The target is an AA1-like domain-containing protein from Pleosporales.

Target sequence: MRFSTALVSLAATLPLVSAVDFNSFNDPQCNGFQEHYHLNPNSKGNLADTRRSFLVNGAQAGCHLKFYTGLNQAPNDGSTLSFTTETDNECYWTSDNRQFRSFGFYCP

Starting nanobody, numbered sequentially along the chain: DVQLVESGGGLVQPGGSLRLSCAASESTFSLKSYAWYRQGPGEQRELVAVINPIDSTMYADSVKGRFTISRDNAKNMVYLLMSNLRPEDTAVYYCNRFRGSPWGQGTQVTVSS

The two are predicted to dock like this:
Amino acid sequence: MRFSTALVSLAATLPLVSAVDFNSFNDPQCNGFQEHYHLNPNSKGNLADTRRSFLVNGAQAGCHLKFYTGLNQAPNDGSTLSFTTETDNECYWTSDNRQFRSFGFYCP
Amino acid sequence: DVQLVESGGGLVQPGGSLRLSCAASESTFSLKSYAWYRQGPGEQRELVAVINPIDSTMYADSVKGRFTISRDNAKNMVYLLMSNLRPEDTAVYYCNRFRGSPWGQGTQVTVSS
């Protein structure tokens, strides 16, 4: 029985999904209770509770995370925390120890 | 294999000011968090201030309002501006990656009349 390489090649052309992992932390400077998140590109969601700091596990070039003080990505203004996922193992918080409730993972 | 060199320490009177500098030799400086630590005589090393890659900061309660951490990504420099110094600020001051190792030699700050 012969397999058509064209059919196999077409099935294998789906793009790889580039995911990111991050941990949310209850306290600033990535201290206290943490929860793990695994996100596909361009996904959004709500944090389980208010969180003050975030740490990327597994860098993703060309993407960024954005955190919002309200649920469902609100408000989208100067009160957000945004950073590149270009490097991992760096902790992000705001100087006023702002609390965040939702997130988005944005890739071009 | 990060190398960090602290400088700017010295003898100063209570109420005075000093600016500490930290030269870092790494290509990804702008993507990293840096911190100042200090160790007084017979004490454990303690965190003084932190700055992350987006210039957000944190200060120990004992120095809040008196010390300012800053960075210059073009020069790969971290600074600690210390104002209104007190005798209890006397310590060896160390610069490092936030939660990093190993440690440099530090720079001595002595606050006394």

All structures and binding effects described here are predicted; none has been measured.

The first mutant carries N52D and S56G. In the starting binder, the initial baseline, CDR2 residues N52 and S56 both lie against the target's W93 and hydrogen-bond to its backbone, and S56 also meets T94. Is the mutant predicted to bind more tightly or more loosely?

Result: Much more loosely, with no reliable binding position. Aspartate lacks asparagine's amide donor and glycine has no hydroxyl, so either edit could weaken the hold on W93.

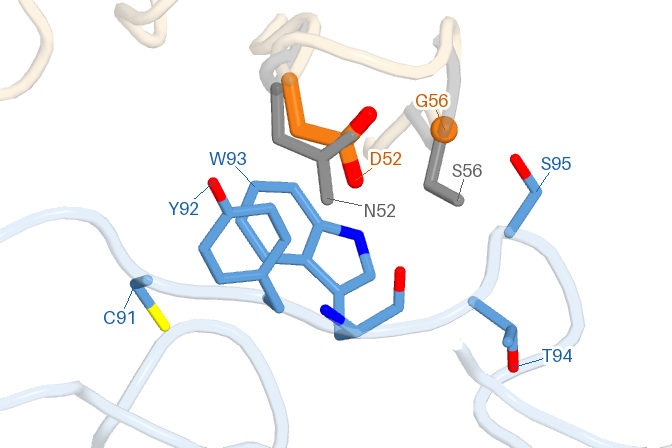
N52D and S56G, laid onto the baseline pose near target residues C91 to S95, with old side chains gray, new ones orange and the target blue. These views use one predicted model apiece and draw its polar contacts as dashes; only those that persist from model to model count as bonds in the text.

I54L changes a CDR2 residue resting on the target's Y92, and F98W a CDR3 residue resting on its Q29. What binding outcome is expected relative to the baseline?

Result: Likely greatly impaired. L54 adds the target's L81, and W98 adds its C91 and W93, but binder T57 loses hydrogen bonds to W93 and S95. The new side chains may gain their contacts by nudging CDR2 out of position.

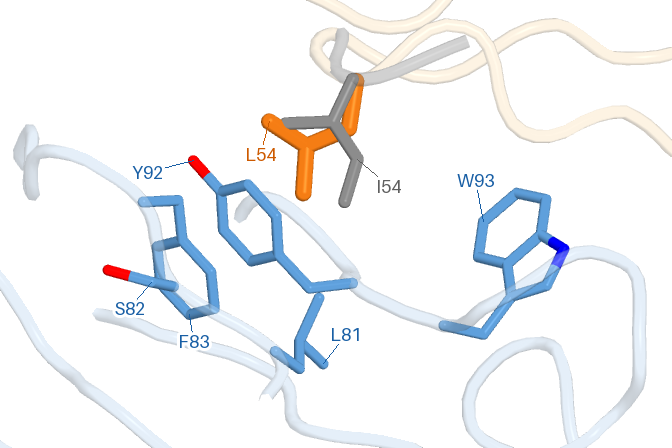
I54L beside target residues L81, F83 and Y92.

K32R alters a CDR1 lysine that grazes the target's T87 and E90, while I54E replaces the isoleucine on its Y92. Is the pair expected to enhance or reduce affinity?

Result: Expected to reduce it sharply, and the complex cannot be modelled with confidence. Arginine preserves the charge, so the likelier culprit is glutamate, which is costly to strip of water beside a hydrophobic patch.

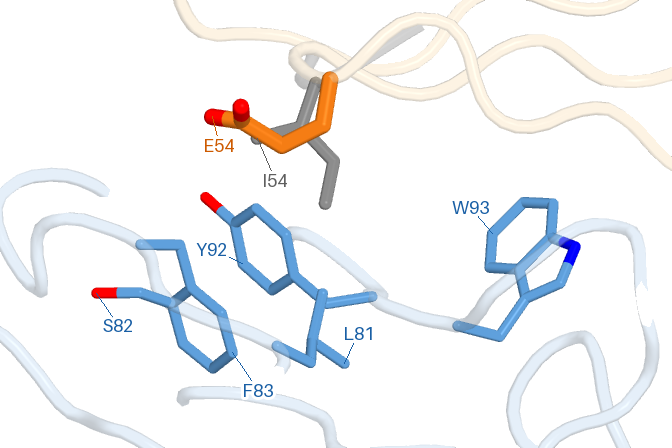
I54E beside target residues L81, F83 and Y92.

The next mutant combines D55K and R99F. Binder D55 only brushes the target's S95, whereas R99, in CDR3, hydrogen-bonds to the target's N31 and Q29 backbone. Is it a tighter or a looser binder in the prediction?

Result: Far looser. K55 remains peripheral, F99 just reaches the target's N89, and binder F98 leaves Q29. A phenyl ring cannot replace arginine's hydrogen bonds, which probably unsettles CDR3.

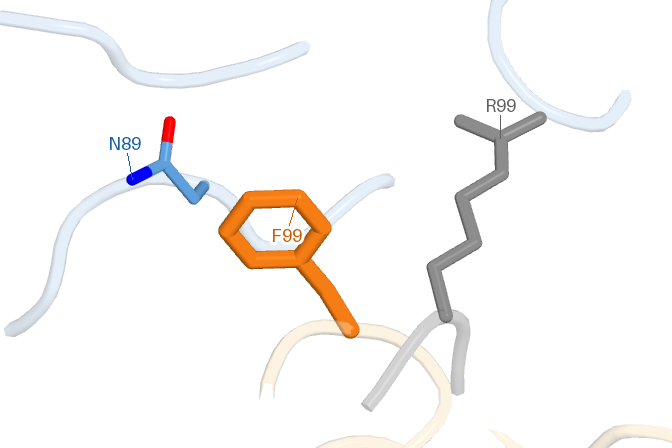
R99F near the target's N89, with the old binder laid onto the new pose.

S56V replaces the serine bonded to the target's W93 backbone, and F98Y adds a hydroxyl to the ring against its Q29. How is binding expected to compare with the baseline?

Result: Likely much impaired, with no dependable pose. Valine cannot make serine's side-chain hydrogen bond and its branch may crowd the site, though tyrosine could also contribute.

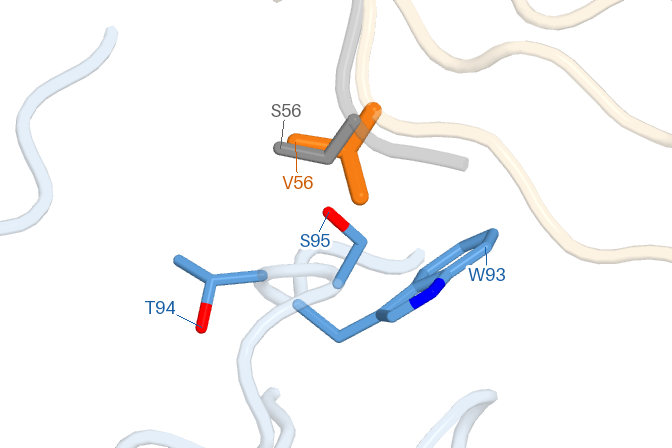
S56V beside target residues W93, T94 and S95.

N52M and P53W change neighbours in CDR2, where N52 bonds to the target's W93 backbone and P53 sits against its Y92. Should affinity be enhanced or reduced, by prediction?

Result: Greatly reduced, and the binder's placement becomes uncertain. Methionine gives up the polar amide, while tryptophan may be too big for a loop lying so close to the target.

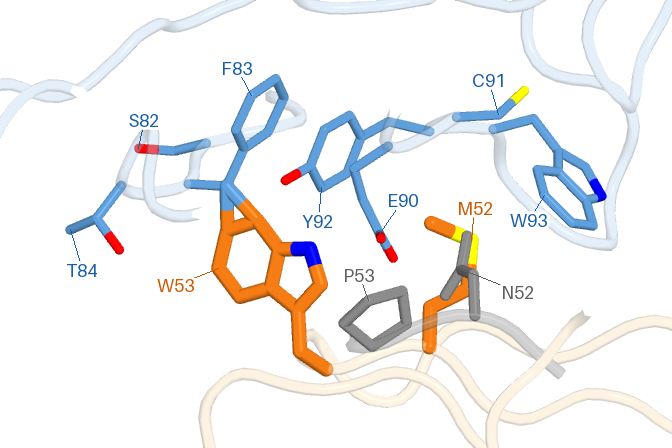
P53W and N52M beside target residues E90, C91, Y92 and W93.

D55E lengthens the binder residue at the fringe of the target's S95, and S56D replaces the serine against its W93 and T94. Does the model make this mutant tighter or looser?

Result: Much looser. E55 stays marginal. D56 keeps touching W93 and T94 and bonds to the backbone and side chain of S95, but loses the W93 backbone bond. That original bond may matter more than its replacements, or the added charge may be unwelcome.

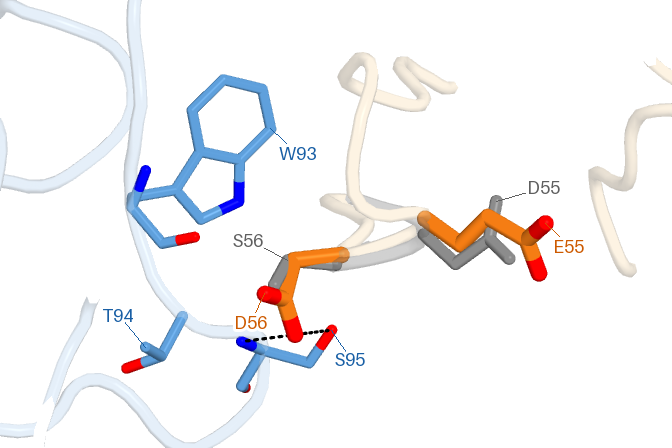
S56D and D55E beside target residues W93, T94 and S95.

I54V shortens the side chain on the target's Y92, and M58A trims a CDR2 methionine lying against its Q29 and W93. What is the expected effect on binding?

Result: Likely improved, and this mutant becomes the baseline. V54 keeps Y92, A58 keeps Q29 but leaves W93, and binder L31 gains contact with the target's T87. Less bulk may let the nanobody settle more comfortably, although neither edit can be credited alone.

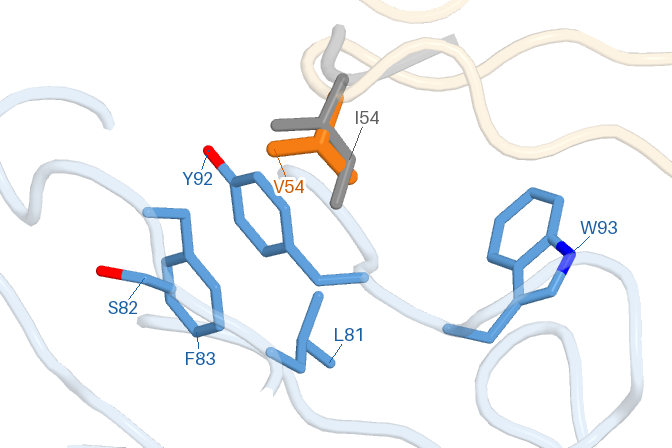
I54V beside target residues L81, F83 and Y92.

V50S and P53A alter CDR2 residues that lean on the target's W93 and Y92, respectively. Are they expected to be affinity-enhancing or affinity-reducing?

Result: Expected to be enhancing, so both join I54V and M58A in the baseline. S50 stays against W93 and hydrogen-bonds to the target's Q29, while A53 only skims Y92. Binder K32 takes over contact with T87 from binder L31, and R99 gains a bond to the target's C30 backbone. The new hydroxyl, a less constrained loop or both could be responsible.

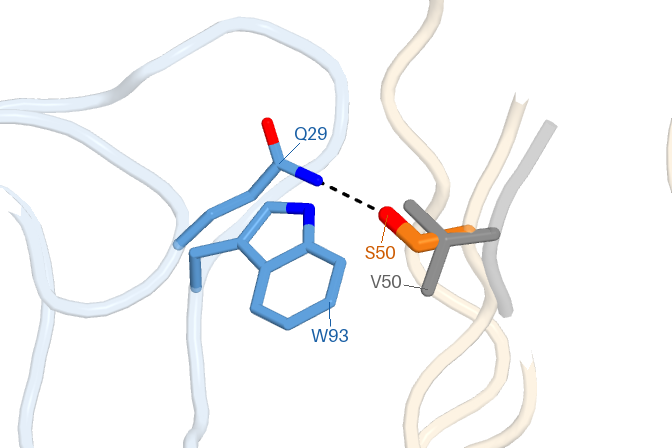
V50S beside target residues Q29 and W93.

L31R replaces a CDR1 leucine against the target's E86. It comes with T57A, at a CDR2 threonine whose backbone bonds to the target's W93 and S95 and whose side chain also bonds to S95. Is predicted binding tighter or looser than the baseline's?

Result: Looser. R31 forms a salt bridge with E86 and a hydrogen bond to T87, while A57 retains only the backbone bonds. A salt bridge competing with water may not repay the loss of threonine's hydroxyl.

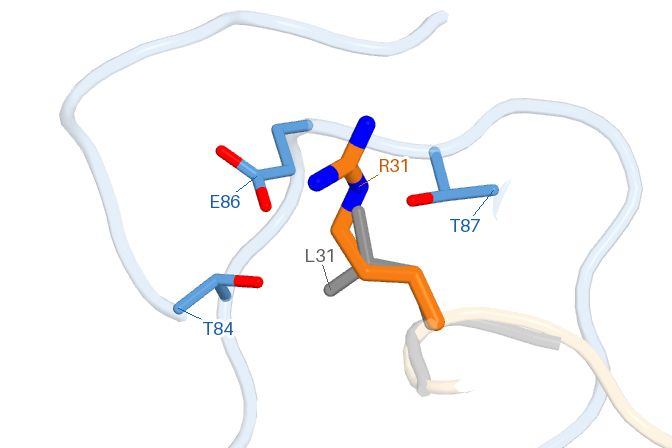
L31R beside target residues T84, E86 and T87.

S50N changes the serine that touches the target's W93 and bonds to its Q29. R99G removes the arginine bonded to the target's N31 and the backbone of Q29 and C30. What binding outcome is predicted?

Result: Likely severely impaired, with no trustworthy pose. Glycine discards all of arginine's side-chain bonds and may make CDR3 floppier, though the larger asparagine could share the blame.

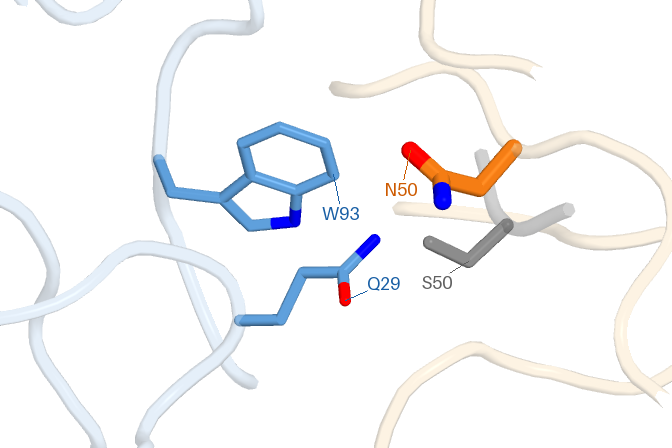
S50N beside target residues Q29 and W93.

A53L enlarges a binder residue that skims the target's Y92, and T57W replaces the threonine bonded to its W93 and S95. Is affinity expected to rise or fall?

Result: Expected to fall steeply. L53 meets E90 and Y92, and W57 lies against S95, but of threonine's bonds only the backbone link to S95 survives. In CDR1, L31 loses the target's E86, and K32 loses T87 and E90. The added bulk plausibly levers the binder away.

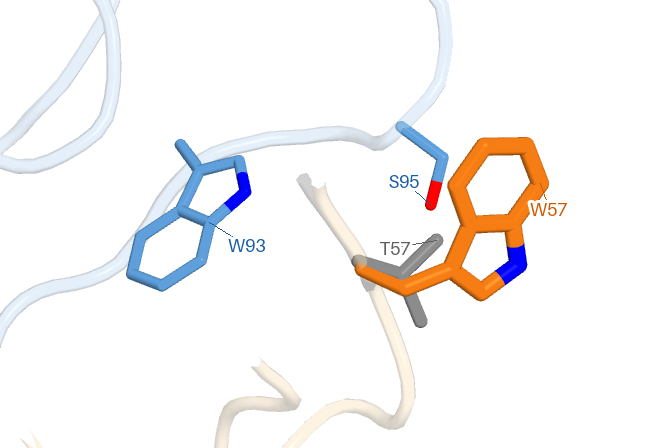
T57W beside target residues W93 and S95.

Another mutant pairs S50N, at the serine contacting the target's Q29 and W93, with F98K, at the ring resting on its Q29 and C91. Is this modelled as a tighter or a looser binder?

Result: Far looser. N50 preserves serine's contacts, but K98 hardly reaches Q29. Binder R99 shifts toward the target's N89 and loses its Q29 and C30 backbone bonds, and T57 loses its bond to W93. The phenyl ring may be a brace that flexible, charged lysine cannot replace.

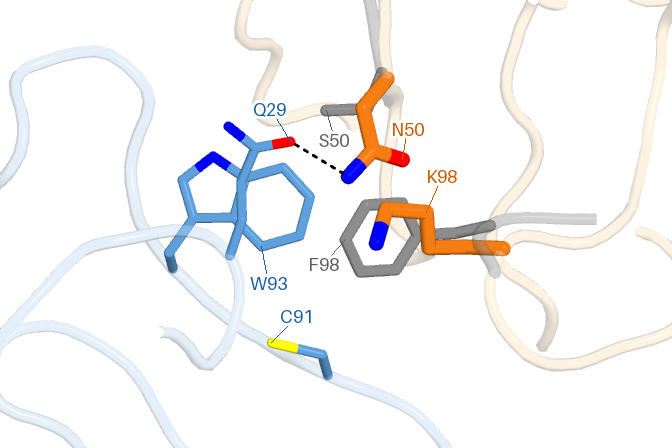
S50N and F98K beside target residues Q29, C91 and W93.

S50V restores the original valine beside the target's Q29 and W93, while V54E changes a residue now nestled against its F83 and Y92. What is expected for binding relative to the baseline?

Result: Likely greatly impaired, and no convincing pose emerges. Valine at 50 was compatible with the starting complex, so suspicion again falls on placing a carboxylate against aromatic rings.

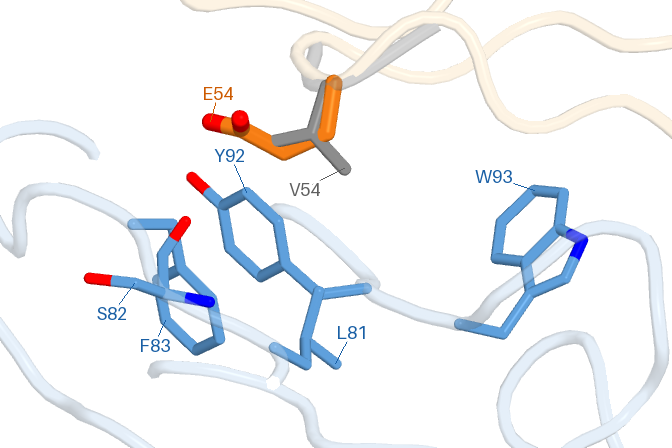
V54E beside target residues L81, F83 and Y92.

T57E replaces the threonine bonded to the target's W93 and S95, and F98L the ring against its Q29 and C91. Does the prediction call these edits enhancing or reducing?

Result: Strongly reducing. E57 keeps the backbone bonds but loses the side-chain bond to S95, and L98 contacts W93 instead. Binder R99 moves against the target's L55, giving up its bonds to Q29 and N31. Hydrophobicity alone seems insufficient at 98, although the edit at 57 may also cost something.

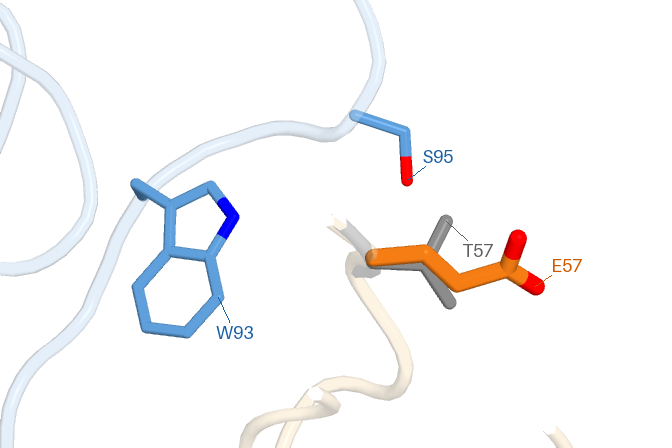
T57E beside target residues W93 and S95.

S56P and T57S alter the adjacent binder residues that hydrogen-bond along the target's W93 to S95 stretch. Is tighter or looser binding expected?

Result: Much looser, with the pose left unresolved. Serine at 57 retains a hydroxyl, so proline is the stronger suspect: it removes the hydroxyl at 56 and restricts the backbone.

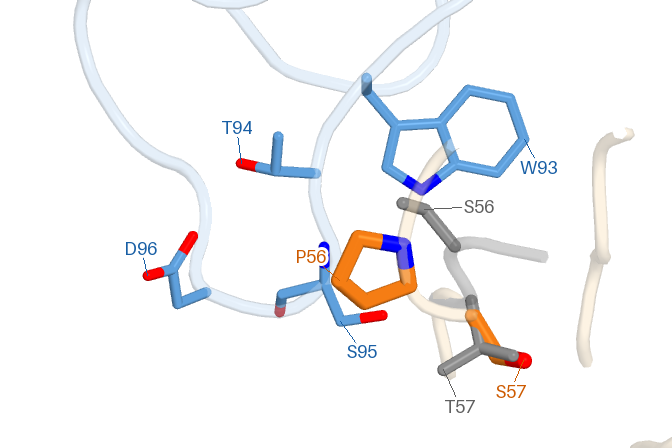
S56P and T57S, laid onto the baseline pose beside target residues W93 to D96.

K32R changes the lysine now lying against the target's T87 and E90, and S50V the serine that bonds to its Q29 and touches W93. What binding outcome is expected?

Result: Likely comparable to the baseline, which is retained. R32 forms a salt bridge with E90 and bonds to the target's D88 backbone, but binder R97 loses its own salt bridge to E90. V50 touches Q29 and W93 without a hydrogen bond, and binder L31 regains T87. Gains and losses may cancel. This tolerance supports blaming glutamate at 54 in the earlier mutants containing either edit.

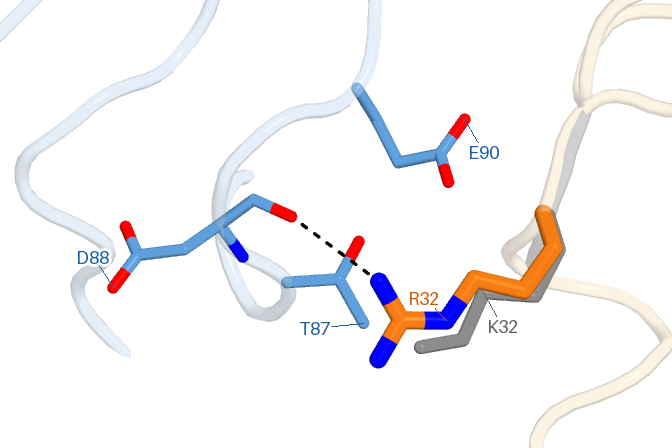
K32R beside target residues T87, D88 and E90.

S50T adds a methyl group beside the target's Q29 and W93, and R99Y replaces the arginine bonded to its Q29, C30 and N31. Is the combination expected to enhance or reduce affinity?

Result: Expected to reduce it greatly. T50 keeps serine's contacts, whereas Y99 lies against the target's L55, N89 and C91 with none of arginine's hydrogen bonds. As with phenylalanine, aromatic contact appears a poor substitute for them.

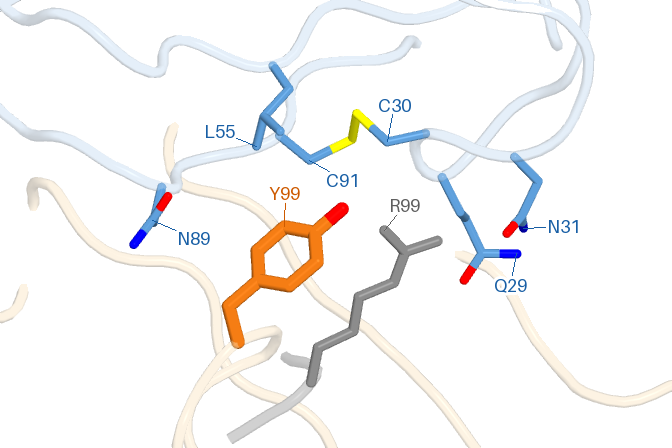
R99Y among target residues Q29, C30, N31, L55, N89 and C91.

K32S shortens the lysine against the target's T87 and E90, and F98S removes the ring against its Q29 and C91. Is the mutant predicted to be tighter or looser?

Result: Far looser. S32 scarcely reaches E90, and S98 makes no lasting contact. Binder L31 leaves E86, T57 loses its W93 bond and R97 its E90 salt bridge, while R99 picks up the target's N89. Shrinking these side chains probably removes support from across the interface.

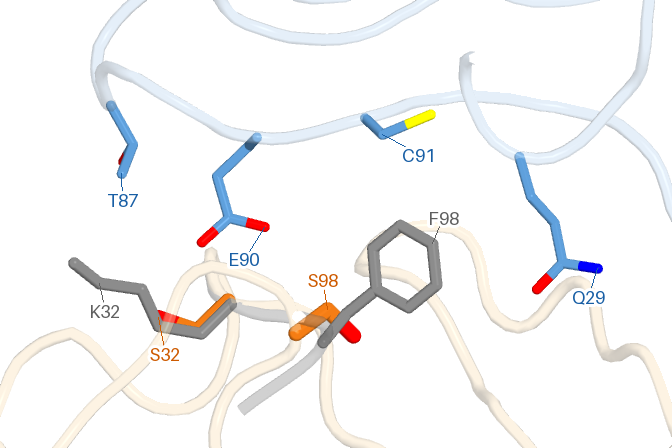
K32S and F98S beside target residues Q29, T87, E90 and C91.

The best design overall carries V50S, P53A, I54V and M58A. It is predicted to bind far better than the starting nanobody, with a confidently modelled interface.

Final sequence: DVQLVESGGGLVQPGGSLRLSCAASESTFSLKSYAWYRQGPGEQRELVASINAVDSTAYADSVKGRFTISRDNAKNMVYLLMSNLRPEDTAVYYCNRFRGSPWGQGTQVTVSS

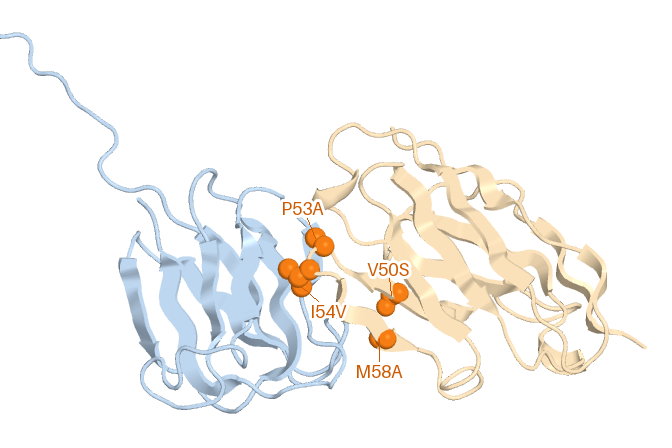
The whole final complex, with the target pale blue, the binder pale orange and the side chains that differ from the start as orange spheres.

The predictions favor a compact CDR2 that hydrogen-bonds along the target's W93 to S95 stretch through N52, S56 and T57, all neutral and polar. Around them, modest side chains fit best: alanine at 53 and 58, and valine at 54 against the target's F83 and Y92. Position 50, beside the target's Q29 and W93, takes serine, though valine appears tolerable.

In CDR3, the predictions favor phenylalanine at 98 against the target's Q29 and C91, and arginine at 99 to hydrogen-bond to its Q29 to N31 segment. The target's acidic E90 is met by the binder's S33 hydrogen bonds, an R97 salt bridge and a long, positive side chain at 32, while binder L31 rests on E86.

Because the edits come in pairs, individual blame remains an inference. Still, the predictions argue against bulk at 53 and 57, negative charge at 54, and replacing N52, S56, F98 or R99. Above all, they discourage gaining new contacts at the expense of the hydrogen bonds that CDR2 and CDR3 already make.